Target, microtubule-associated proteins 1A/1B light chain 3C-like, from Pyroglyphidae: MPFNITFLRKNRQENEKTFKQRKSFAMRREEVLGIRAKFPNKIPIIVERSTKERYLPRLDKTKFLVPQELTMGRFMTVIRNRMNLNGRQSLHFMINNQTIVVEMSRTMNEIYKEHKDKDGFLYITYSSQENFG

Starting binder, a 120-residue nanobody (VHH): EVQLVESGGGLVQAGGSLRLSCAASGFTFSIIRETWYRQAPGKEREWVAAITSRGRIRYADSVKGRFTISRDNSKNTVYLQMNSLKPEDTAVYYCNVLAVVSGGWLDLYWGQGTQVTVSS

Folding the sequences together gives this model.
Amino acid sequence: MPFNITFLRKNRQENEKTFKQRKSFAMRREEVLGIRAKFPNKIPIIVERSTKERYLPRLDKTKFLVPQELTMGRFMTVIRNRMNLNGRQSLHFMINNQTIVVEMSRTMNEIYKEHKDKDGFLYITYSSQENFG
Amino acid sequence: EVQLVESGGGLVQAGGSLRLSCAASGFTFSIIRETWYRQAPGKEREWVAAITSRGRIRYADSVKGRFTISRDNSKNTVYLQMNSLKPEDTAVYYCNVLAVVSGGWLDLYWGQGTQVTVSS
Repeated sequence: MPFNITFLRKNRQENEKTFKQRKSFAMRREEVLGIRAKFPNKIPIIVERSTKERYLPRLDKTKFLVPQELTMGRFMTVIRNRMNLNGRQSLHFMINNQTIVVEMSRTMNEIYKEHKDKDGFLYITYSSQENFG
Repeated sequence: EVQLVESGGGLVQAGGSLRLSCAASGFTFSIIRETWYRQAPGKEREWVAAITSRGRIRYADSVKGRFTISRDNSKNTVYLQMNSLKPEDTAVYYCNVLAVVSGGWLDLYWGQGTQVTVSS
């Protein structure tokens, strides 16, 4: 069977969709409730590549459970390691797809309490470029 | 109960060697990546070496050629062989495990750390 253009377009669109685009609010709410019941002392985070990003690779797994006391700086180091970034490659985080300045010393629990989404997940978007100056 | 226990730290003269071990126990799920991190006083924690379940290995530039990470799957243990040690390698070394848990979530586990001190 020759390569089907329609099938290719559908698979590429699904691979490019964000977590919120792939799952309804009800599905996301059910998932967060289930995972927090199993891991009540962990923070559930969705980490995705910025839709504008062209340089950094996509993560093959985007759903993370982290200790409450983990700092943003330490989490960024984990993500750098997952992407095999060297010290010359920039990595920046946005919370809820917004440019929110977060000190690297703040804990995931503090950030979660302040910035979690209505569905109960914390959403982090990464990029190679800082949108502010 | 999940536990990560680092061992093998100590005091060593510059140019010397140490071998760190990270023994993992209580995991009922798939470990996909094990990473050694270090943290010197007053500095941020940084990764130094990582090995995946498929055997891919990465090193930070500062340790390439001097450190070797390896894994013994039969013992659920990861090693960090540190050669040609320098005073700037002085730090607490932490083992980190990234594992896949229910629903395809990645869970992070840290050990308590082992002190490495390199004297000049």

The site centres on a target strand, Lys63 to Val66. On one side lie Glu31, Ile35, Pro44 and Ile46. On the other lie Leu70 and a helix bearing Phe75, Val78 and Arg82. The binder's CDR3 runs along the strand, while its CDR1 and framework face that helix. Residues are numbered sequentially along each chain, not by an antibody scheme. Every structure and effect on binding here comes from computation, not experiment. Each trial is compared with the template, the best design so far.

Problem: How is predicted binding affected by Asp107Ala?

Solution: Positively, and the variant becomes the template. In CDR3, Asp107 forms a salt bridge with the target's Lys42 and rests against Leu65. Alanine gives up the bridge and only grazes Leu65, but the binder's Leu108 now reaches Pro67 and its Tyr109 meets Lys42. The smaller, uncharged residue may let its neighbours settle closer.

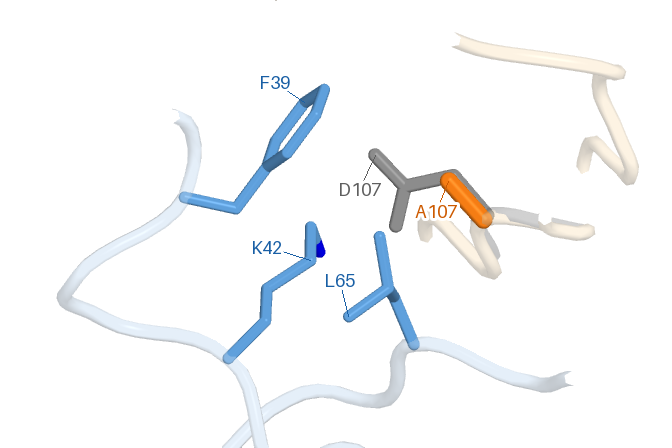
Asp107Ala near the target's Phe39, Lys42 and Leu65, with the old side chain gray, the new one orange and target residues blue. The close-ups each come from a single predicted structure, whose polar contacts are dashed; the description keeps to bonds found in a majority of the models.

Problem: Does Trp105Phe hurt the binder's predicted binding?

Solution: Yes, severely, so the template stays. Trp105 of CDR3 nestles among the target's Ile35, Pro44, Ile46, Lys63, Phe64, Leu65 and Phe121, and hydrogen-bonds to Glu31. The variant cannot be placed reliably, so its contacts are unknown. Phenylalanine is smaller and lacks the indole NH, which suggests that this pocket needs tryptophan's bulk, its hydrogen bond or both.

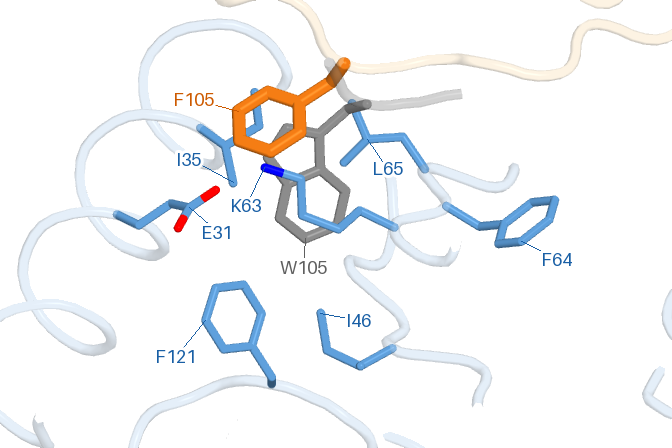
Trp105Phe laid onto the template's pose, with the target's Glu31, Ile35, Ile46 and Phe64.

Problem: Is the Val101Tyr+Leu108Tyr variant worth pursuing for binding?

Solution: No, it is predicted to bind far worse and is dropped. At CDR3 position 101, tyrosine keeps valine's contact with the target's Phe39 and adds Ile35 and Lys38, while the neighbouring Ser102 loses its hydrogen bond to Lys38. At 108, tyrosine keeps the backbone bonds and the Val78 contact but trades Val66 and Pro67 for Phe64. Its rigid ring may fit poorly there, though either mutation could be responsible.

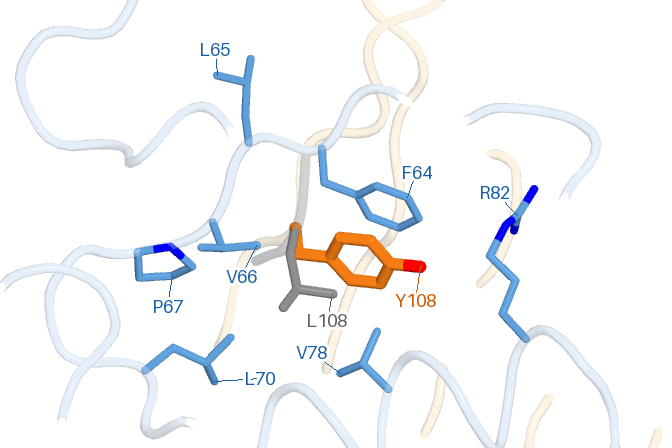
Leu108Tyr with the target's Phe64, Val66, Pro67 and Val78.

Problem: In terms of predicted binding, is Ile32Tyr an improvement or a regression over the template?

Solution: Neither; it performs on par, and the template stands. Ile32, in CDR1, only brushes the target's Arg82. Tyrosine hydrogen-bonds to Asp60 and Arg82 and lies against Lys61, which the binder's Val100 stops touching. New bonds on such a polar surface may do little more than replace bonds to water.

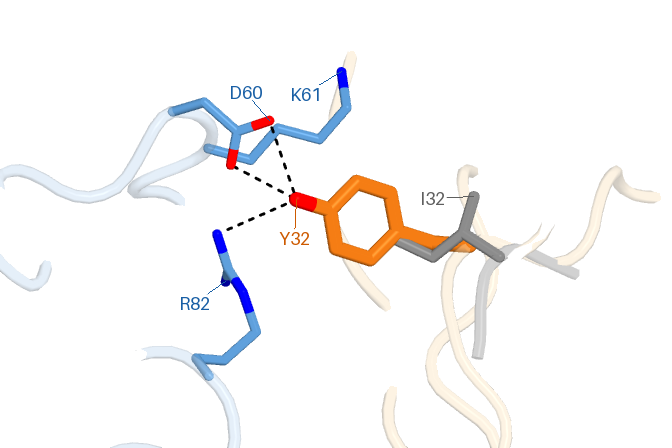
Ile32Tyr with the target's Asp60, Lys61 and Arg82.

Problem: Is the computed effect of Val100Glu on affinity enhancing, neutral or detrimental?

Solution: Neutral, so it is not kept. Val100 of CDR3 leans on the target's Lys61. Glutamate preserves that contact and adds a salt bridge, while the binder's Ser102 eases away from Lys38. Pairing with a flexible lysine may barely repay the cost of stripping water from both charges.

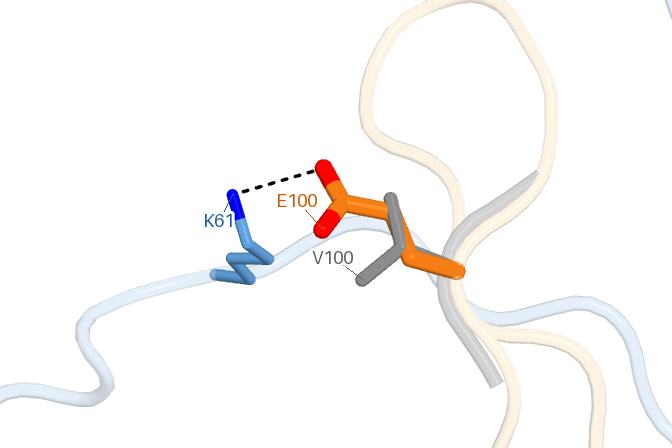
Val100Glu with the target's Lys61.

Problem: What does Ser102Trp do to predicted binding?

Solution: Very little, and the template is unchanged. Ser102, in CDR3, touches and hydrogen-bonds to the target's Lys38. Tryptophan loses the bond but spreads over Gly34, Ile35 and Lys38, and the binder's Leu98 parts from Arg82. The gains and losses seem to cancel.

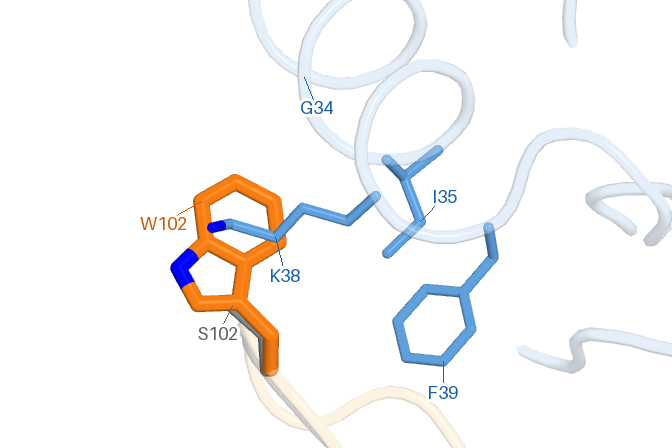
Ser102Trp with the target's Gly34, Ile35, Lys38 and Phe39.

Problem: Does Leu108Met weaken modelled binding?

Solution: No, it helps, and it joins Ala107 in the template. Leucine contacts the target's Val66, Pro67 and Val78, while its backbone bonds to Lys42 and Leu65. Methionine keeps all of this and also reaches Leu70 and Phe75, although the binder's Leu98 loses touch with Arg82. A longer, flexible, nonpolar chain probably fills this hydrophobic pocket more completely.

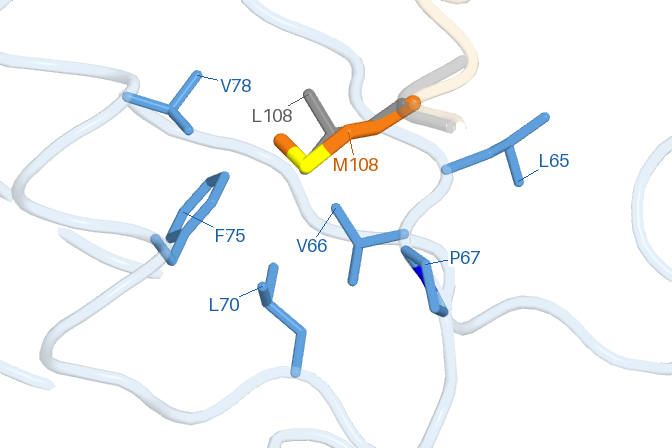
Leu108Met with the target's Val66, Pro67, Leu70, Phe75 and Val78.

Problem: Is Leu106Phe worth pursuing for binding?

Solution: No, it is expected to bind worse, so leucine stays. This CDR3 residue pairs its backbone with the target's Lys63 and Leu65, and its side chain lies on Lys61 and Phe64. Phenylalanine retains these and adds Arg82. Elsewhere the binder's Tyr37 gains Val78, but Val100 slips off Lys61 and Ser102 packs less closely with Lys38. The larger ring may nudge the loop out of its best fit.

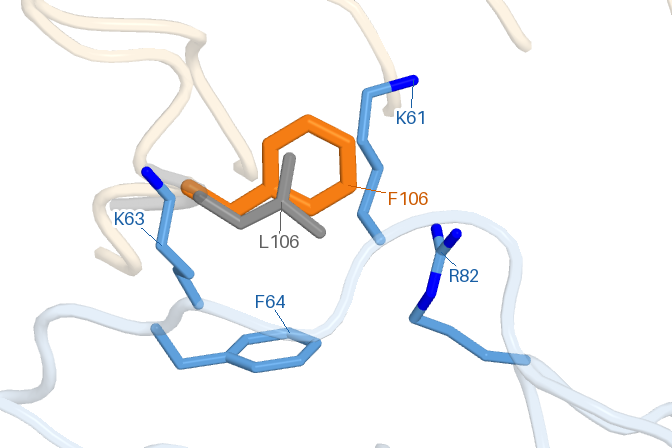
Leu106Phe with the target's Lys61, Lys63, Phe64 and Arg82.

Problem: For modelled binding, is Ile32Phe a step forward or back?

Solution: Neither, and it is set aside. Where isoleucine skims the target's Arg82, phenylalanine lies against both Arg82 and Lys61. The binder's Arg33 gains contacts, including a hydrogen bond to Asn84, but Arg58 loses its own bond to Asn84 and Val100 leaves Lys61. As with tyrosine, a ring here seems to redistribute contacts without net benefit.

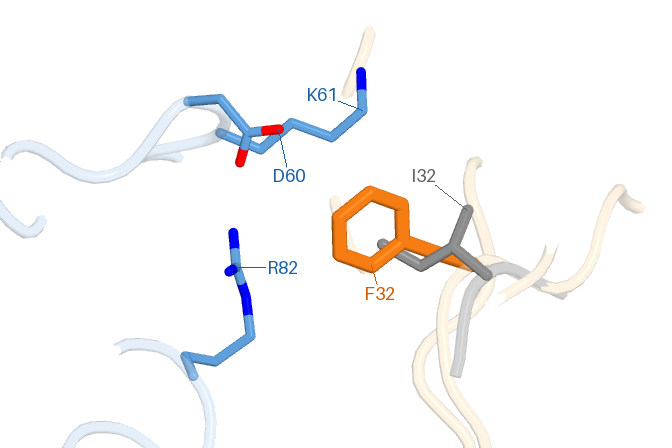
Ile32Phe with the target's Asp60, Lys61 and Arg82.

Problem: How would you classify the predicted effect of Gly103Gln+Met108Glu on affinity?

Solution: Detrimental, so neither is adopted. At CDR3 position 103, glutamine simply keeps glycine's backbone bond to the target's Lys63. At 108, glutamate holds the backbone bonds and still touches Val66 and Val78, but loses Pro67, Leu70 and Phe75. A charge in this oily pocket is the likelier cause, although the trial does not separate the mutations.

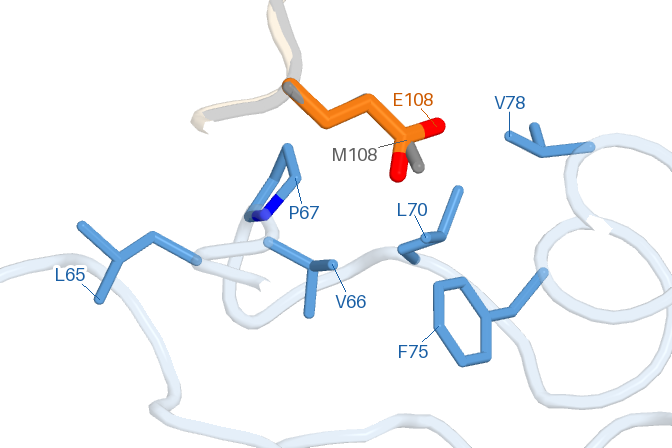
Met108Glu with the target's Val66, Pro67, Leu70, Phe75 and Val78.

Problem: How does computed binding respond to Arg58Gln+Leu106Phe?

Solution: Negatively, and the template holds. In CDR2, glutamine preserves arginine's hydrogen bond to the target's Asn84 but no longer packs against it. Phe106 again adds Arg82, with the same loosening at the binder's Val100 and Ser102. Since Leu106Phe is unfavorable alone, it could explain the decline, leaving the effect of Arg58Gln uncertain.

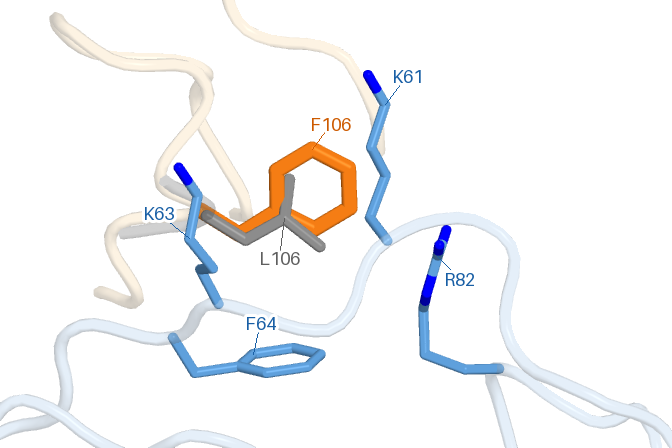
Leu106Phe with the target's Lys61, Lys63, Phe64 and Arg82.

Problem: Does Met108Lys harm predicted binding?

Solution: Yes, greatly, so methionine stays. Met108 sits among the target's Val66, Pro67, Leu70, Phe75 and Val78, whereas the lysine variant yields no trustworthy complex. Lysine is also long and flexible, so the likely trouble is its charged tip, which is costly to bury among nonpolar residues.

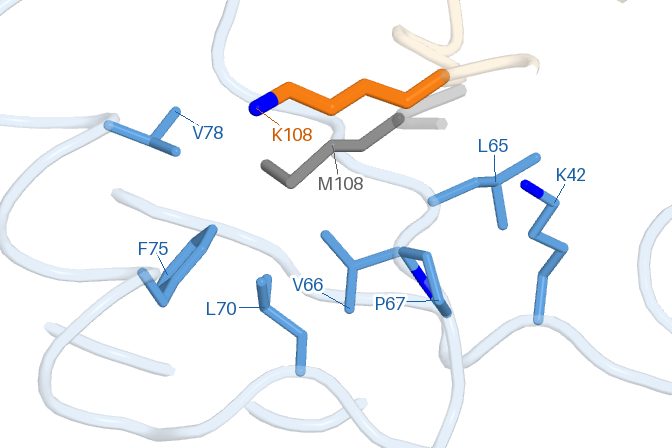
Met108Lys with the target's Lys42, Val66, Leu70, Phe75 and Val78.

Problem: Does Val101Tyr+Trp105Phe merit pursuit for binding?

Solution: No, its predicted binding is far worse, and it is discarded. In the template, Val101 touches the target's Phe39 and Trp105 fills the pocket beside Glu31. The variant has no dependable binding position. Trp105Phe does this alone, so all that can be said of Tyr101 is that it offers no rescue.

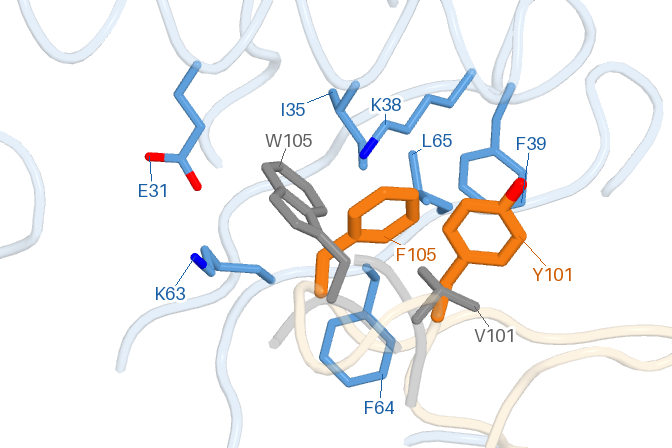
Val101Tyr+Trp105Phe laid onto the template's pose, with the target's Glu31, Ile35, Phe39 and Phe64.

Problem: Is Ile32Asp+Gly103Lys an improvement or a regression in predicted binding?

Solution: An improvement, and both mutations enter the template. Aspartate turns isoleucine's faint contact with the target's Arg82 into a salt bridge, despite the like-charged Asp60 nearby. Lys103 keeps the backbone bond to Lys63 and leans on Glu31. The binder's Trp105 stops packing against Glu31 but keeps its hydrogen bond, and Ser102 packs less closely with Lys38. Each new side chain meets an opposite charge, which plausibly helps, but neither can be credited alone.

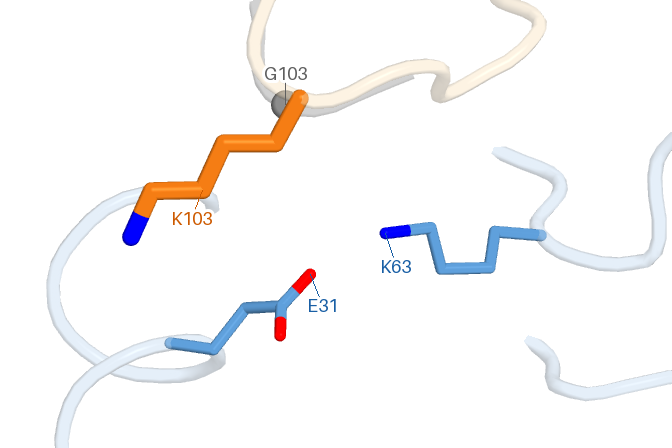
Gly103Lys with the target's Glu31 and Lys63.

Problem: Is Arg33Glu enhancing, neutral or detrimental for modelled affinity?

Solution: Neutral, so arginine remains. Arg33, in CDR1, rests against the target's Arg82 despite their like charges. Glutamate forms a salt bridge instead, while the binder's Asp32 gains one with Lys61 and Leu98 regains Arg82. These favorable-looking contacts do not explain the lack of gain.

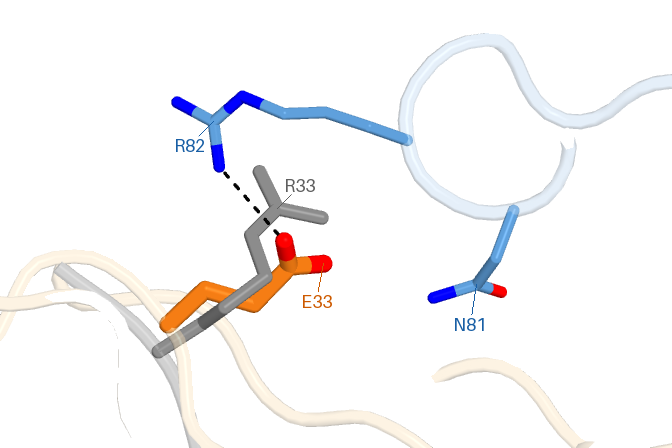
Arg33Glu with the target's Asn81 and Arg82.

The best design overall carries Ile32Asp+Gly103Lys+Asp107Ala+Leu108Met. Its modelled interface is confident, and it is predicted to bind far better than the starting nanobody.

Final sequence: EVQLVESGGGLVQAGGSLRLSCAASGFTFSIDRETWYRQAPGKEREWVAAITSRGRIRYADSVKGRFTISRDNSKNTVYLQMNSLKPEDTAVYYCNVLAVVSKGWLAMYWGQGTQVTVSS

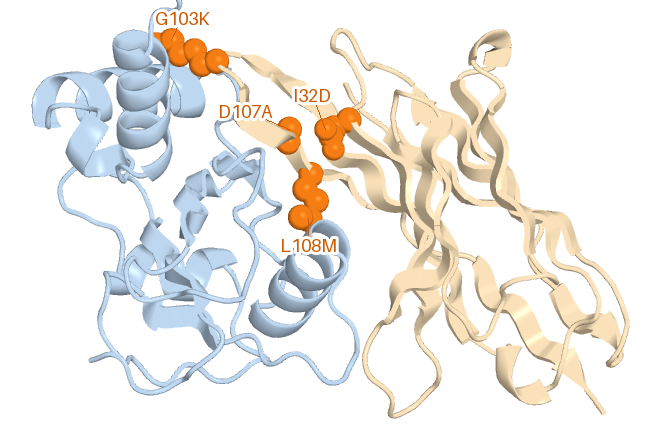
The final complex, with the target pale blue, the binder pale orange and side chains that differ from the start as orange spheres.

For this target, the predictions favor a CDR3 whose backbone pairs with Lys63 and Leu65 while its side chains fill a pocket on either side. Binder position 105 wants tryptophan, enclosed by the target's Ile35, Ile46 and Phe64 and bonded to Glu31. Position 108 wants a flexible nonpolar chain reaching Leu70 and Phe75, with methionine the best tried. Between them, leucine is preferred to phenylalanine at 106, and alanine to aspartate at 107. At the rim, Asp32 facing the target's Arg82 and Lys103 facing its Glu31 are favored as a pair.

The predictions argue against shrinking Trp105 to phenylalanine or putting lysine at 108. Glutamate and tyrosine at 108 also look unpromising, though each is tried only alongside another mutation. Rings at 32 or 102 and added salt bridges from 33 or 100 bring no clear computed gain, so a new contact alone is not enough reason to keep a mutation.